Client: The target is a YolD-like family protein from Staphylococcus: MQHYPNNSKRFNQYIIDQNKITRPVLSDDQLAELNIRLHEALQYAQPVEVKFYNNGFVDSVRLTIYRIDAINYEIDGYVYNQQQRQKISIFDILDIVLLP

The starting nanobody is: EVQLVESGGGLVQPGGSLRLSCTTSTSTSGPVEMGWYRQAPGKQRELVASIDIFGVANYADSMKGRFTISRDNARNTVFLEMNNLTTEDTAVYYCNAKIYSRGGGVEDYWGQGTQVTVSS

The two are predicted to dock like this:
């Protein structure tokens, strides 16, 4: 009877680490567009899909944004169709797409 | 609550330079845009420059690269560097902060104003 040691957590972390990317750098034009979309989403309570840098990966989440925290440089939102809040650093935002 | 503290105004000769600063006090929700407006006697308040939370600046056309707005995120401070000043730049300069809220509200907060006088 053989039982292998449980190293799957370390192996999975090793694979994850090798697939990480560096933080993308956005142009001033891209940042200006993000600012416009962010304010429209907040002003009209329009749901958005936010793409953001997260510890080496690009993630996305669908949010309804209710606040922009310029002290901590974060957006605060509710995850679409869920009862969870999520905060995303302004500096991690890569794209904002307004949803119908 | 949001409070804005301005400094850096004063008297300067034509061709001179000034650097204005504005520090935002802490609050529960901060501004997404900060800027500088000015008002000369008998005129309406006009935008000079603004800078958004991403650090992207916007300038009124008449400022033509003589003025530079910047933001120090670590100190919650915005600056206006004014170069090659002329008598037409004489005005009270106001720091402004905008907070956008869900449902379409925009709240403006203003500093007390700082006098800039350009005179021979």
């Amino acid at each position: 009877m053989q039982h292998y040691p449980n190293n799957s957590k370390r192996f999975n972390q090793y694979i994850i680490d090798q697939n990480k990317i560096t933080r993308p750098v956005l142009s001033d034009d891209q940042l200006a567009e993000l600012n416009i979309r962010l304010h429209e989403a907040l002003q009209y309570a329009q749901p958005v899909e936010v793409k953001f840098y997260n510890n080496g990966f690009v993630d996305s989440v669908r949010l309804t944004i209710y606040r922009i925290d310029a002290i901590n440089y974060e957006i605060d939102g509710y995850v679409y169709n869920q009862q969870q809040r999520q905060k995303i650093s302004i500096f991690d935002i890569l794209d904002i797409v307004l949803l119908p | 609550e949001v409070q804005l503290v301005e400094s850096g105004g004063g008297l300067v000769q034509p061709g001179g330079s000034l650097r204005l600063s504005c520090t935002t006090s802490t609050s529960t929700s901060g501004p997404v845009e900060m800027g500088w407006y000015r008002q000369a006697p008998g005129k309406q308040r006009e935008l000079v420059a603004s800078i958004d939370i991403f650090g992207v600046a916007n300038y009124a056309d008449s400022m033509k690269g003589r003025f530079t707005i910047s933001r120090d995120n670590a100190r919650n401070t915005v600056f206006l560097e004014m170069n090659n000043l002329t008598t037409e730049d004489t005005a009270v300069y106001y720091c402004n902060a905008k907070i956008y809220s869900r449902g379409g509200g925009v709240e403006d907060y203003w500093g007390q104003g700082t006098q800039v006088t350009v005179s021979s």

Consultant: Every structure here, like every gain, loss or tie, is computed rather than measured.

Client: What does F54V do in the first round?

Consultant: It ranks lower than the start, which remains our template, the best design so far. The binder's Phe54, in CDR2, lies against target Leu31, Leu34, Asn35, Leu38 and Ile90. Valine yields no reliable pose, probably because it is too small to cover this largely hydrophobic patch.

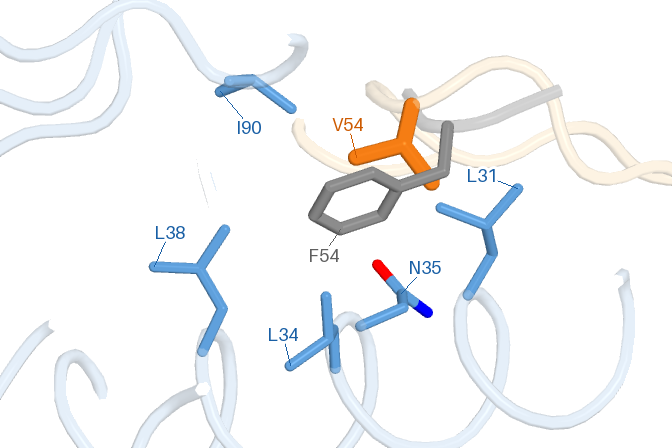
F54V is shown with the old side chain gray, the new one orange, and target Leu31, Leu34, Asn35, Leu38 and Ile90 blue. Here and below, any dashes link polar atoms that lie close in one sampled model; the description keeps to bonds found in a majority of the models.

Client: And S29R+F54Q?

Consultant: That is expected to reduce affinity. In the template, CDR1's Ser29 hydrogen-bonds to the backbone of target Ile68, but the variant cannot be placed with confidence. Polar glutamine plausibly suits the leucines poorly, though either swap could be responsible.

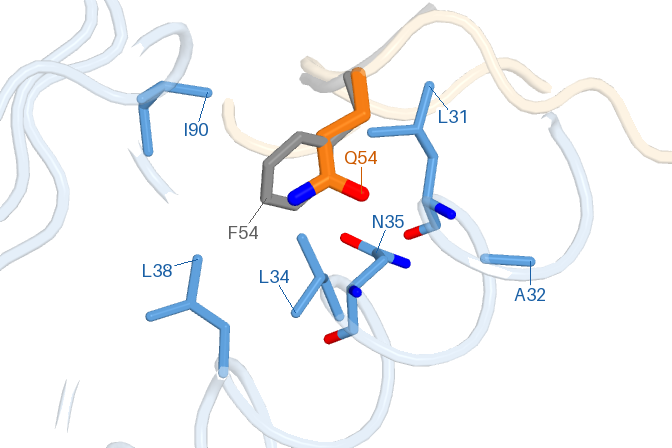
F54Q is overlaid on the template's pose near target Leu31, Leu34, Leu38 and Ile90.

Client: What about Y100A+G103K, in CDR3?

Consultant: The pair ranks lower. Binder Tyr100 rests on target His39, while Gly103 shares a backbone hydrogen bond with target Gln43. Removing the ring or stiffening the loop could disturb these contacts, but there is no dependable pose to tell us.

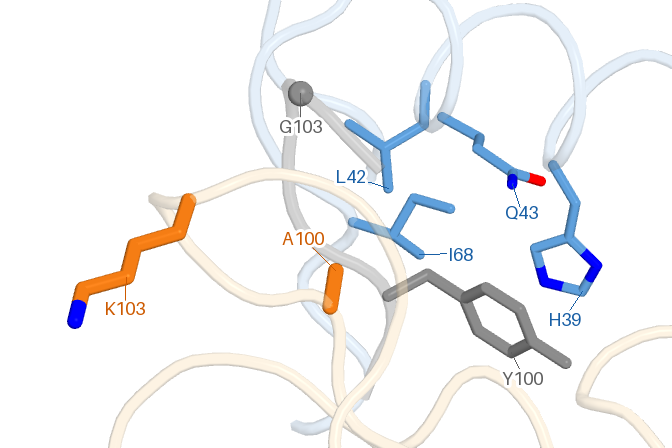
Y100A+G103K is overlaid on the template's pose beside target His39, Leu42, Gln43 and Ile68.

Client: How does G103Y fare alone?

Consultant: It also ranks lower, with its placement uncertain. Glycine may provide the close approach or backbone shape needed for the bond to target Gln43.

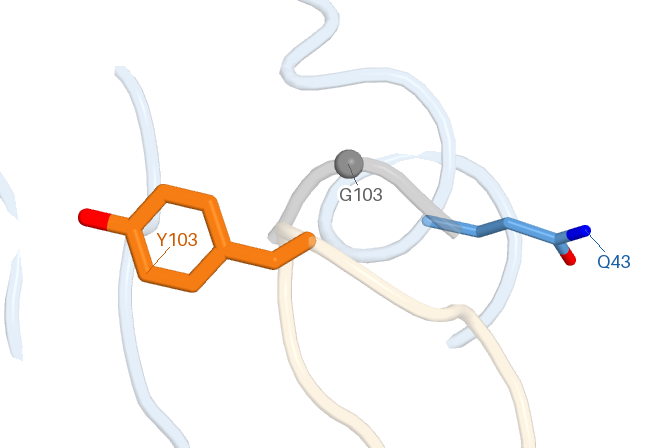
G103Y appears beside target Gln43.

Client: What comes of D52N+G104E?

Consultant: This ranks higher and becomes the template. Binder Asn52 still touches target Asn35, though without the hydrogen bond Asp52 made. Gly104 only grazed target Gln43, and Glu104 finds no lasting partner. The binder's Tyr100 also leaves target His39. These contacts don't explain the gain.

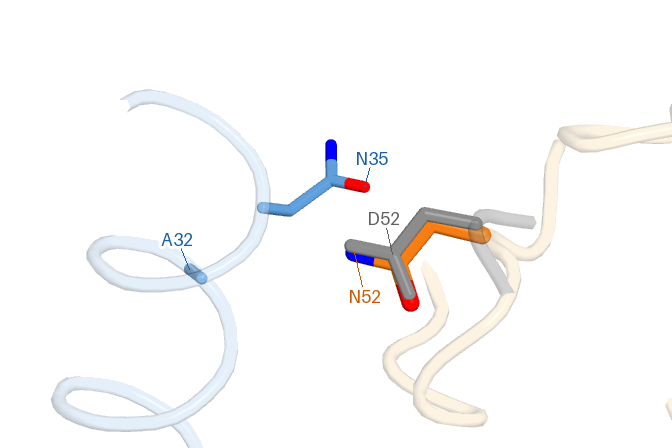
D52N appears with target Ala32 and Asn35.

Client: And I53A+Y100W?

Consultant: It ranks about level, so the template stays. Binder Ile53 contacts target Ala70, Tyr73 and Ile90, whereas Ala53 hydrogen-bonds through its backbone to Asn35 and Tyr73. Binder Tyr100, now against target Leu42 and Arg67 and bonded to Tyr66's backbone, gives way to a tryptophan touching Leu42 and Tyr66 and bonded to Leu42's backbone. The nanobody shifts, and new contacts with target Gln43, Ile68 and Ile93 may offset the lost packing.

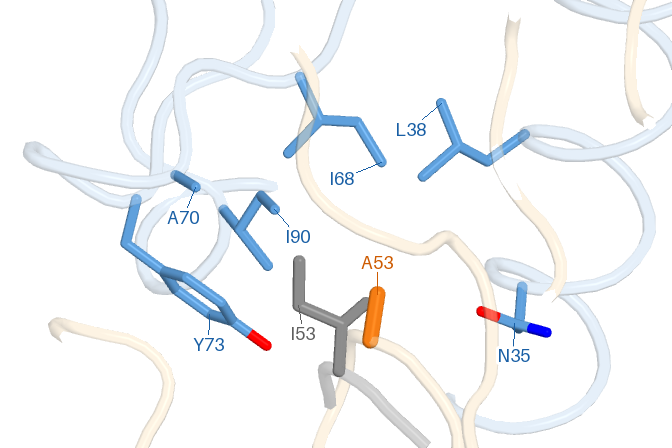
I53A is drawn among target Asn35, Ala70, Tyr73 and Ile90.

Client: What happens with G30N+Y100E?

Consultant: Expect a large reduction in affinity. Binder Gly30 only skims target Ala70 and Ile71, and the variant has no trustworthy pose. Placing a charge by target Leu42 may be costly, as may losing glycine's flexibility in CDR1.

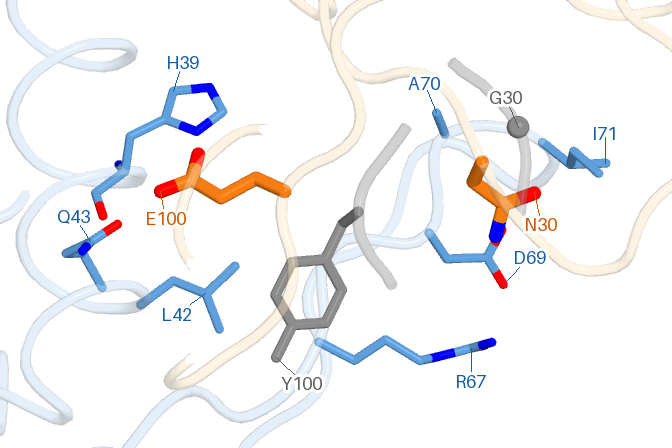
G30N+Y100E is shown with target Leu42, Arg67, Ala70 and Ile71.

Client: How about V32F+I53L?

Consultant: This round ranks lower. In CDR1, Val32 touched target Ile68, while Phe32 meets His39 instead. Binder Leu53 keeps target Ala70 and Ile90 but trades Tyr73 for Ile68. Both swaps preserve hydrophobicity, so shape seems the issue, though their effects aren't separated here.

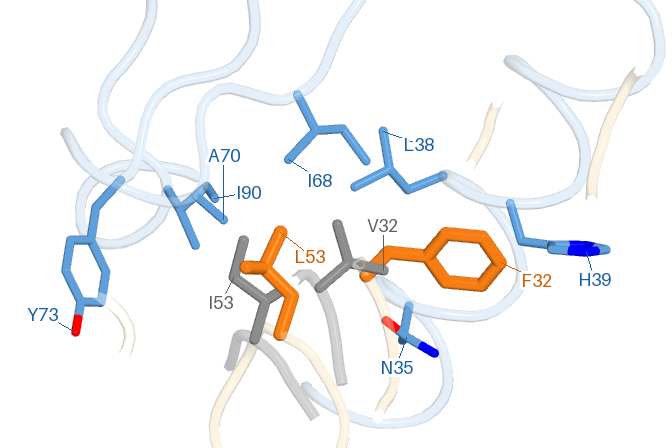
V32F+I53L appears among target His39, Ile68, Ala70, Tyr73 and Ile90.

Client: And S29T+Y100I?

Consultant: It is expected to enhance affinity, and both swaps carry forward. Binder Ser29 had only glancing contacts in this template, while Thr29 lies against target Arg67 and forms backbone hydrogen bonds with Ala70 and Ile71. Binder Ile100 gives up target Tyr66 and Arg67 to sit on His39 and Leu42. Nearby, Arg102 gains target Leu42 and Ala45, and Gly103 regains its bond to target Gln43. Both loops appear better seated.

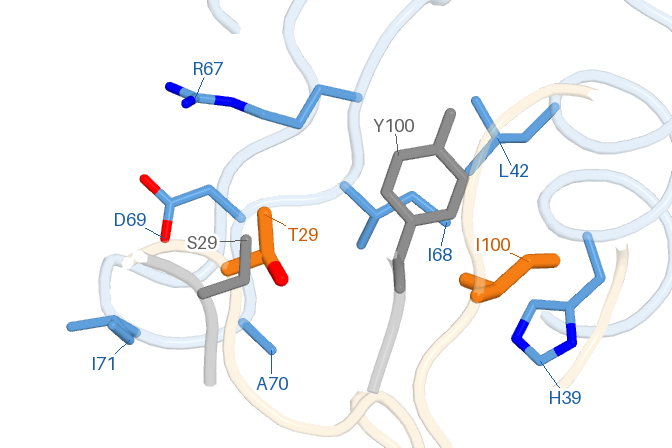
S29T+Y100I is drawn with target His39, Leu42, Arg67, Ala70 and Ile71.

Client: What does P31Q+F54S do?

Consultant: It ranks far lower, and no convincing pose emerges. Binder Pro31 hardly reaches target Ala70, although it may shape CDR1. Small, polar serine at 54 would probably leave the target's leucine patch uncovered.

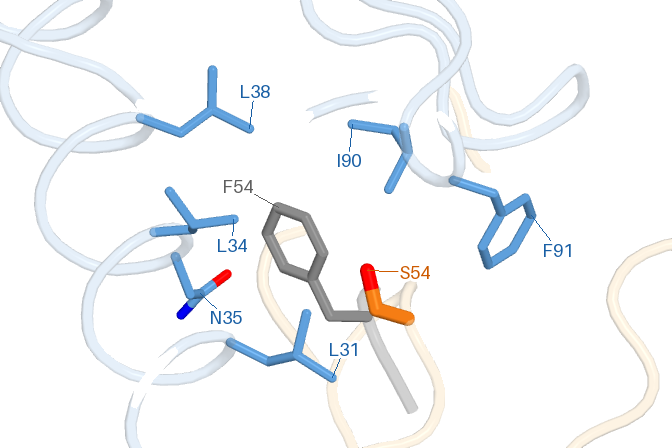
F54S is overlaid on the template's pose near target Leu31, Leu34, Leu38 and Ile90.

Client: And G30Y+F54V?

Consultant: That is expected to reduce affinity sharply, and the binding geometry is unresolved. Valine already fell short of Phe54 on its own. A bulky ring replacing Gly30, beside target Ala70 and Ile71, may add to the cost.

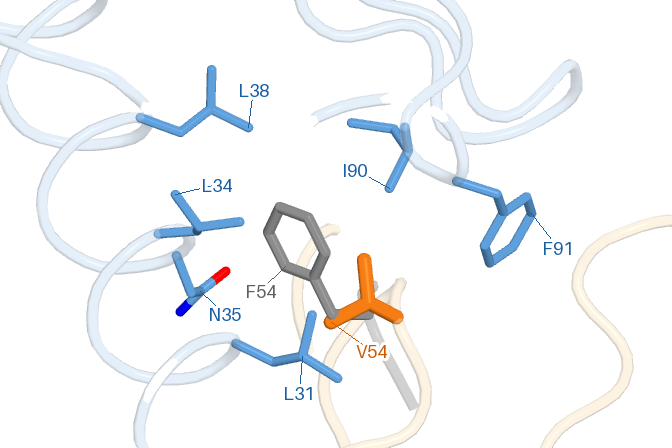
F54V is overlaid on the template's pose beside target Leu31, Leu34, Leu38, Ile90 and Phe91.

Client: Where does G30V+I53L land?

Consultant: It ranks below the template. Binder Val30 gains a backbone bond to target Ile68 and touches Ile68, Ala70 and Tyr73, while Leu53 exchanges target Ala70 for Ile68. New hydrogen bonds form elsewhere, but binder Thr29, Val32 and Arg102 lose their packing against target Arg67, Ile68 and Leu42, respectively. The added contacts apparently displace more useful ones.

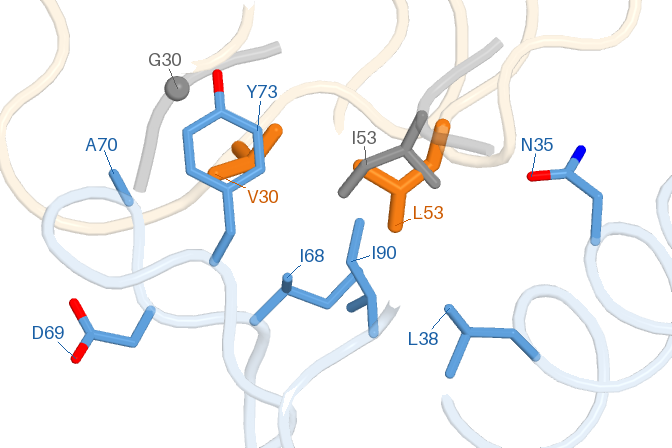
G30V+I53L appears with target Ile68, Ala70, Tyr73 and Ile90.

Client: What about G30E+S101N?

Consultant: This one ranks much lower. Binder Glu30 reaches target Ala70, and Asn101 loses Ser101's faint touch on target Leu42. Although Ile100 picks up target Gln43, binder Thr29, Val32 and Ile53 come away from target Arg67, Ile68 and Tyr73. Again, a side chain at 30 may unsettle its neighbors.

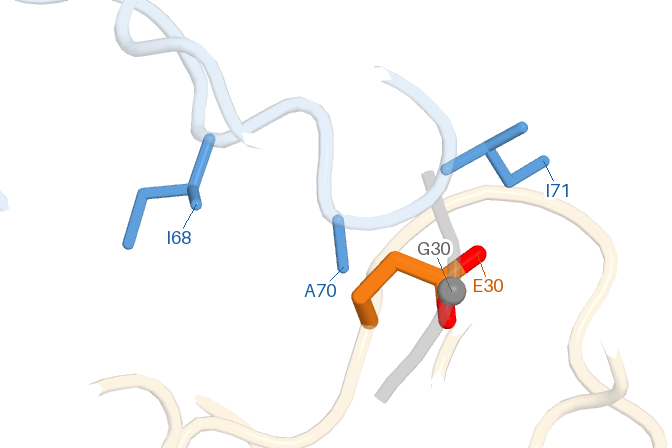
G30E is shown beside target Ile68, Ala70 and Ile71.

Client: How does F54Y fare?

Consultant: It ranks higher and is the new template. Binder Tyr54 keeps target Leu31, Leu34, Asn35 and Ile90, trades Leu38 for Phe91, and hydrogen-bonds to Ile90's backbone. The ring presumably preserves the hydrophobic cover while its hydroxyl adds a polar anchor. Elsewhere, the binder gains contacts with target Gln43, Asp69 and Ala70, while its Ile53 leaves target Tyr73.

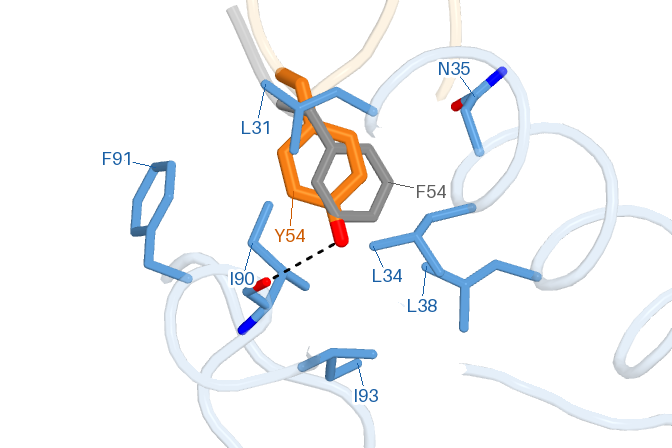
F54Y is drawn among target Leu31, Leu34, Asn35, Leu38, Ile90 and Phe91.

Client: And V32F+V106L?

Consultant: The pair is expected to enhance affinity and is kept. Binder Phe32 retains Val32's target partners, His39 and Ile68, and adds Asn35 and Leu38. In CDR3, Val106 merely brushed target Gln43, whereas Leu106 leans on His39. Other binder residues gain target Leu38, Arg67 and Ile68, and some contact with Gln43 goes. The larger side chains seem to fill space around His39. V32F ranked lower alongside I53L on an earlier template, so its value may depend on its neighbors.

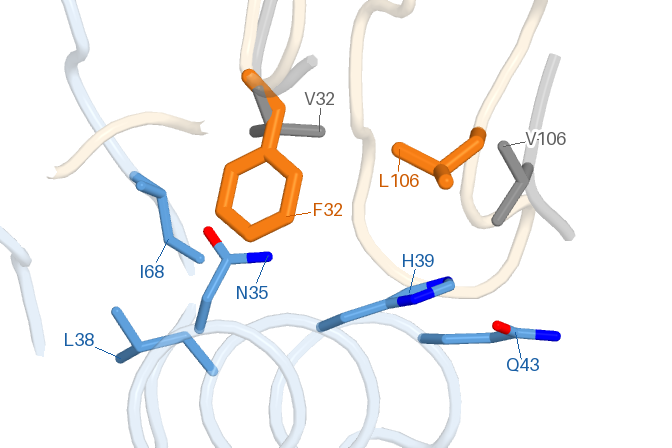
V32F+V106L appears with target Asn35, Leu38, His39, Gln43 and Ile68.

Client: What comes of I53V+G103A?

Consultant: It ranks far lower. Binder Val53 keeps target Ile90 but exchanges Ala70 for Tyr73. Ala103 loses glycine's backbone bonds to target Leu42 and Gln43. Despite new bonds elsewhere, CDR1 also loses contacts with target Arg67 and Asp69. This fits a need for glycine at 103, though the shorter side chain at 53 may contribute.

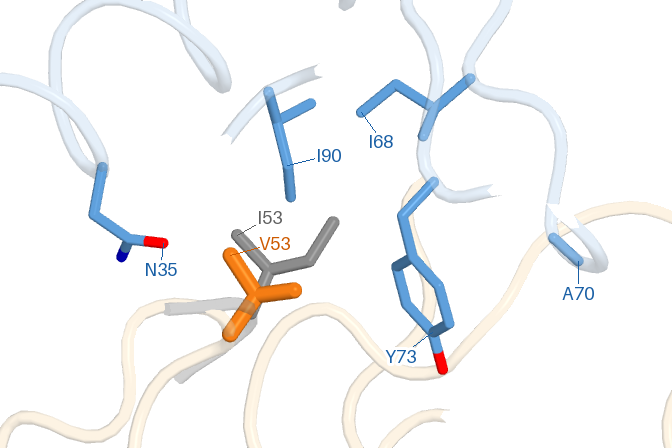
I53V is shown among target Ala70, Tyr73 and Ile90.

Client: And F32D+L106M?

Consultant: That is expected to reduce affinity, so the template holds. Binder Asp32 hydrogen-bonds to target His39 but gives up the ring's contacts with Asn35, Leu38 and Ile68. Binder Met106 leaves His39 and scarcely reaches target Gln43, and surrounding contacts rearrange. The polar bond probably cannot repay the lost hydrophobic packing.

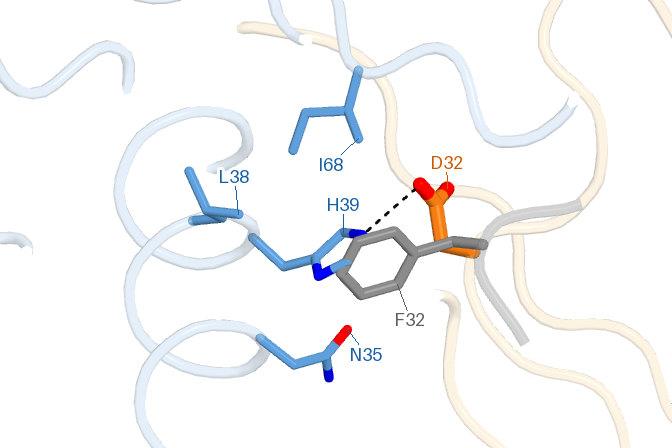
F32D is drawn with target Asn35, Leu38, His39 and Ile68.

Client: Which design is best overall?

Consultant: The one carrying S29T+V32F+D52N+F54Y+Y100I+G104E+V106L ranks far higher than the start and has a confidently predicted interface. Its sequence is: EVQLVESGGGLVQPGGSLRLSCTTSTSTTGPFEMGWYRQAPGKQRELVASINIYGVANYADSMKGRFTISRDNARNTVFLEMNNLTTEDTAVYYCNAKIISRGEGLEDYWGQGTQVTVSS

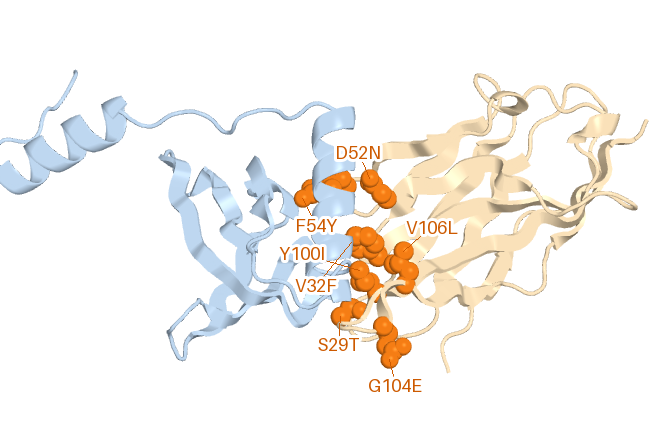
The final complex shows the target pale blue and the binder pale orange, with side chains that differ from the start as orange spheres.

Client: So what does this target want from a binder?

Consultant: The predictions favor hydrophobic cover along the target helix from Leu31 to Leu42, bordered by backbone hydrogen bonds. The clearest preference is an aromatic ring at binder position 54, ideally tyrosine, which also bonds to the backbone of target Ile90.

With less certainty, since they arrived in paired swaps, they favor binder Phe32, Ile100 and Leu106 around target His39, and Thr29 along the target stretch from Arg67 to Ile71. They also favor keeping binder Ile53 against target Ala70 and Ile90, although a pair containing alanine there tied.

They argue against small or nonaromatic polar residues at 54 and against replacing Gly103. Paired swaps also suggest keeping Gly30 and avoiding acidic side chains at 32 and 100. A new hydrogen bond is not expected to help much if it costs the packing around it.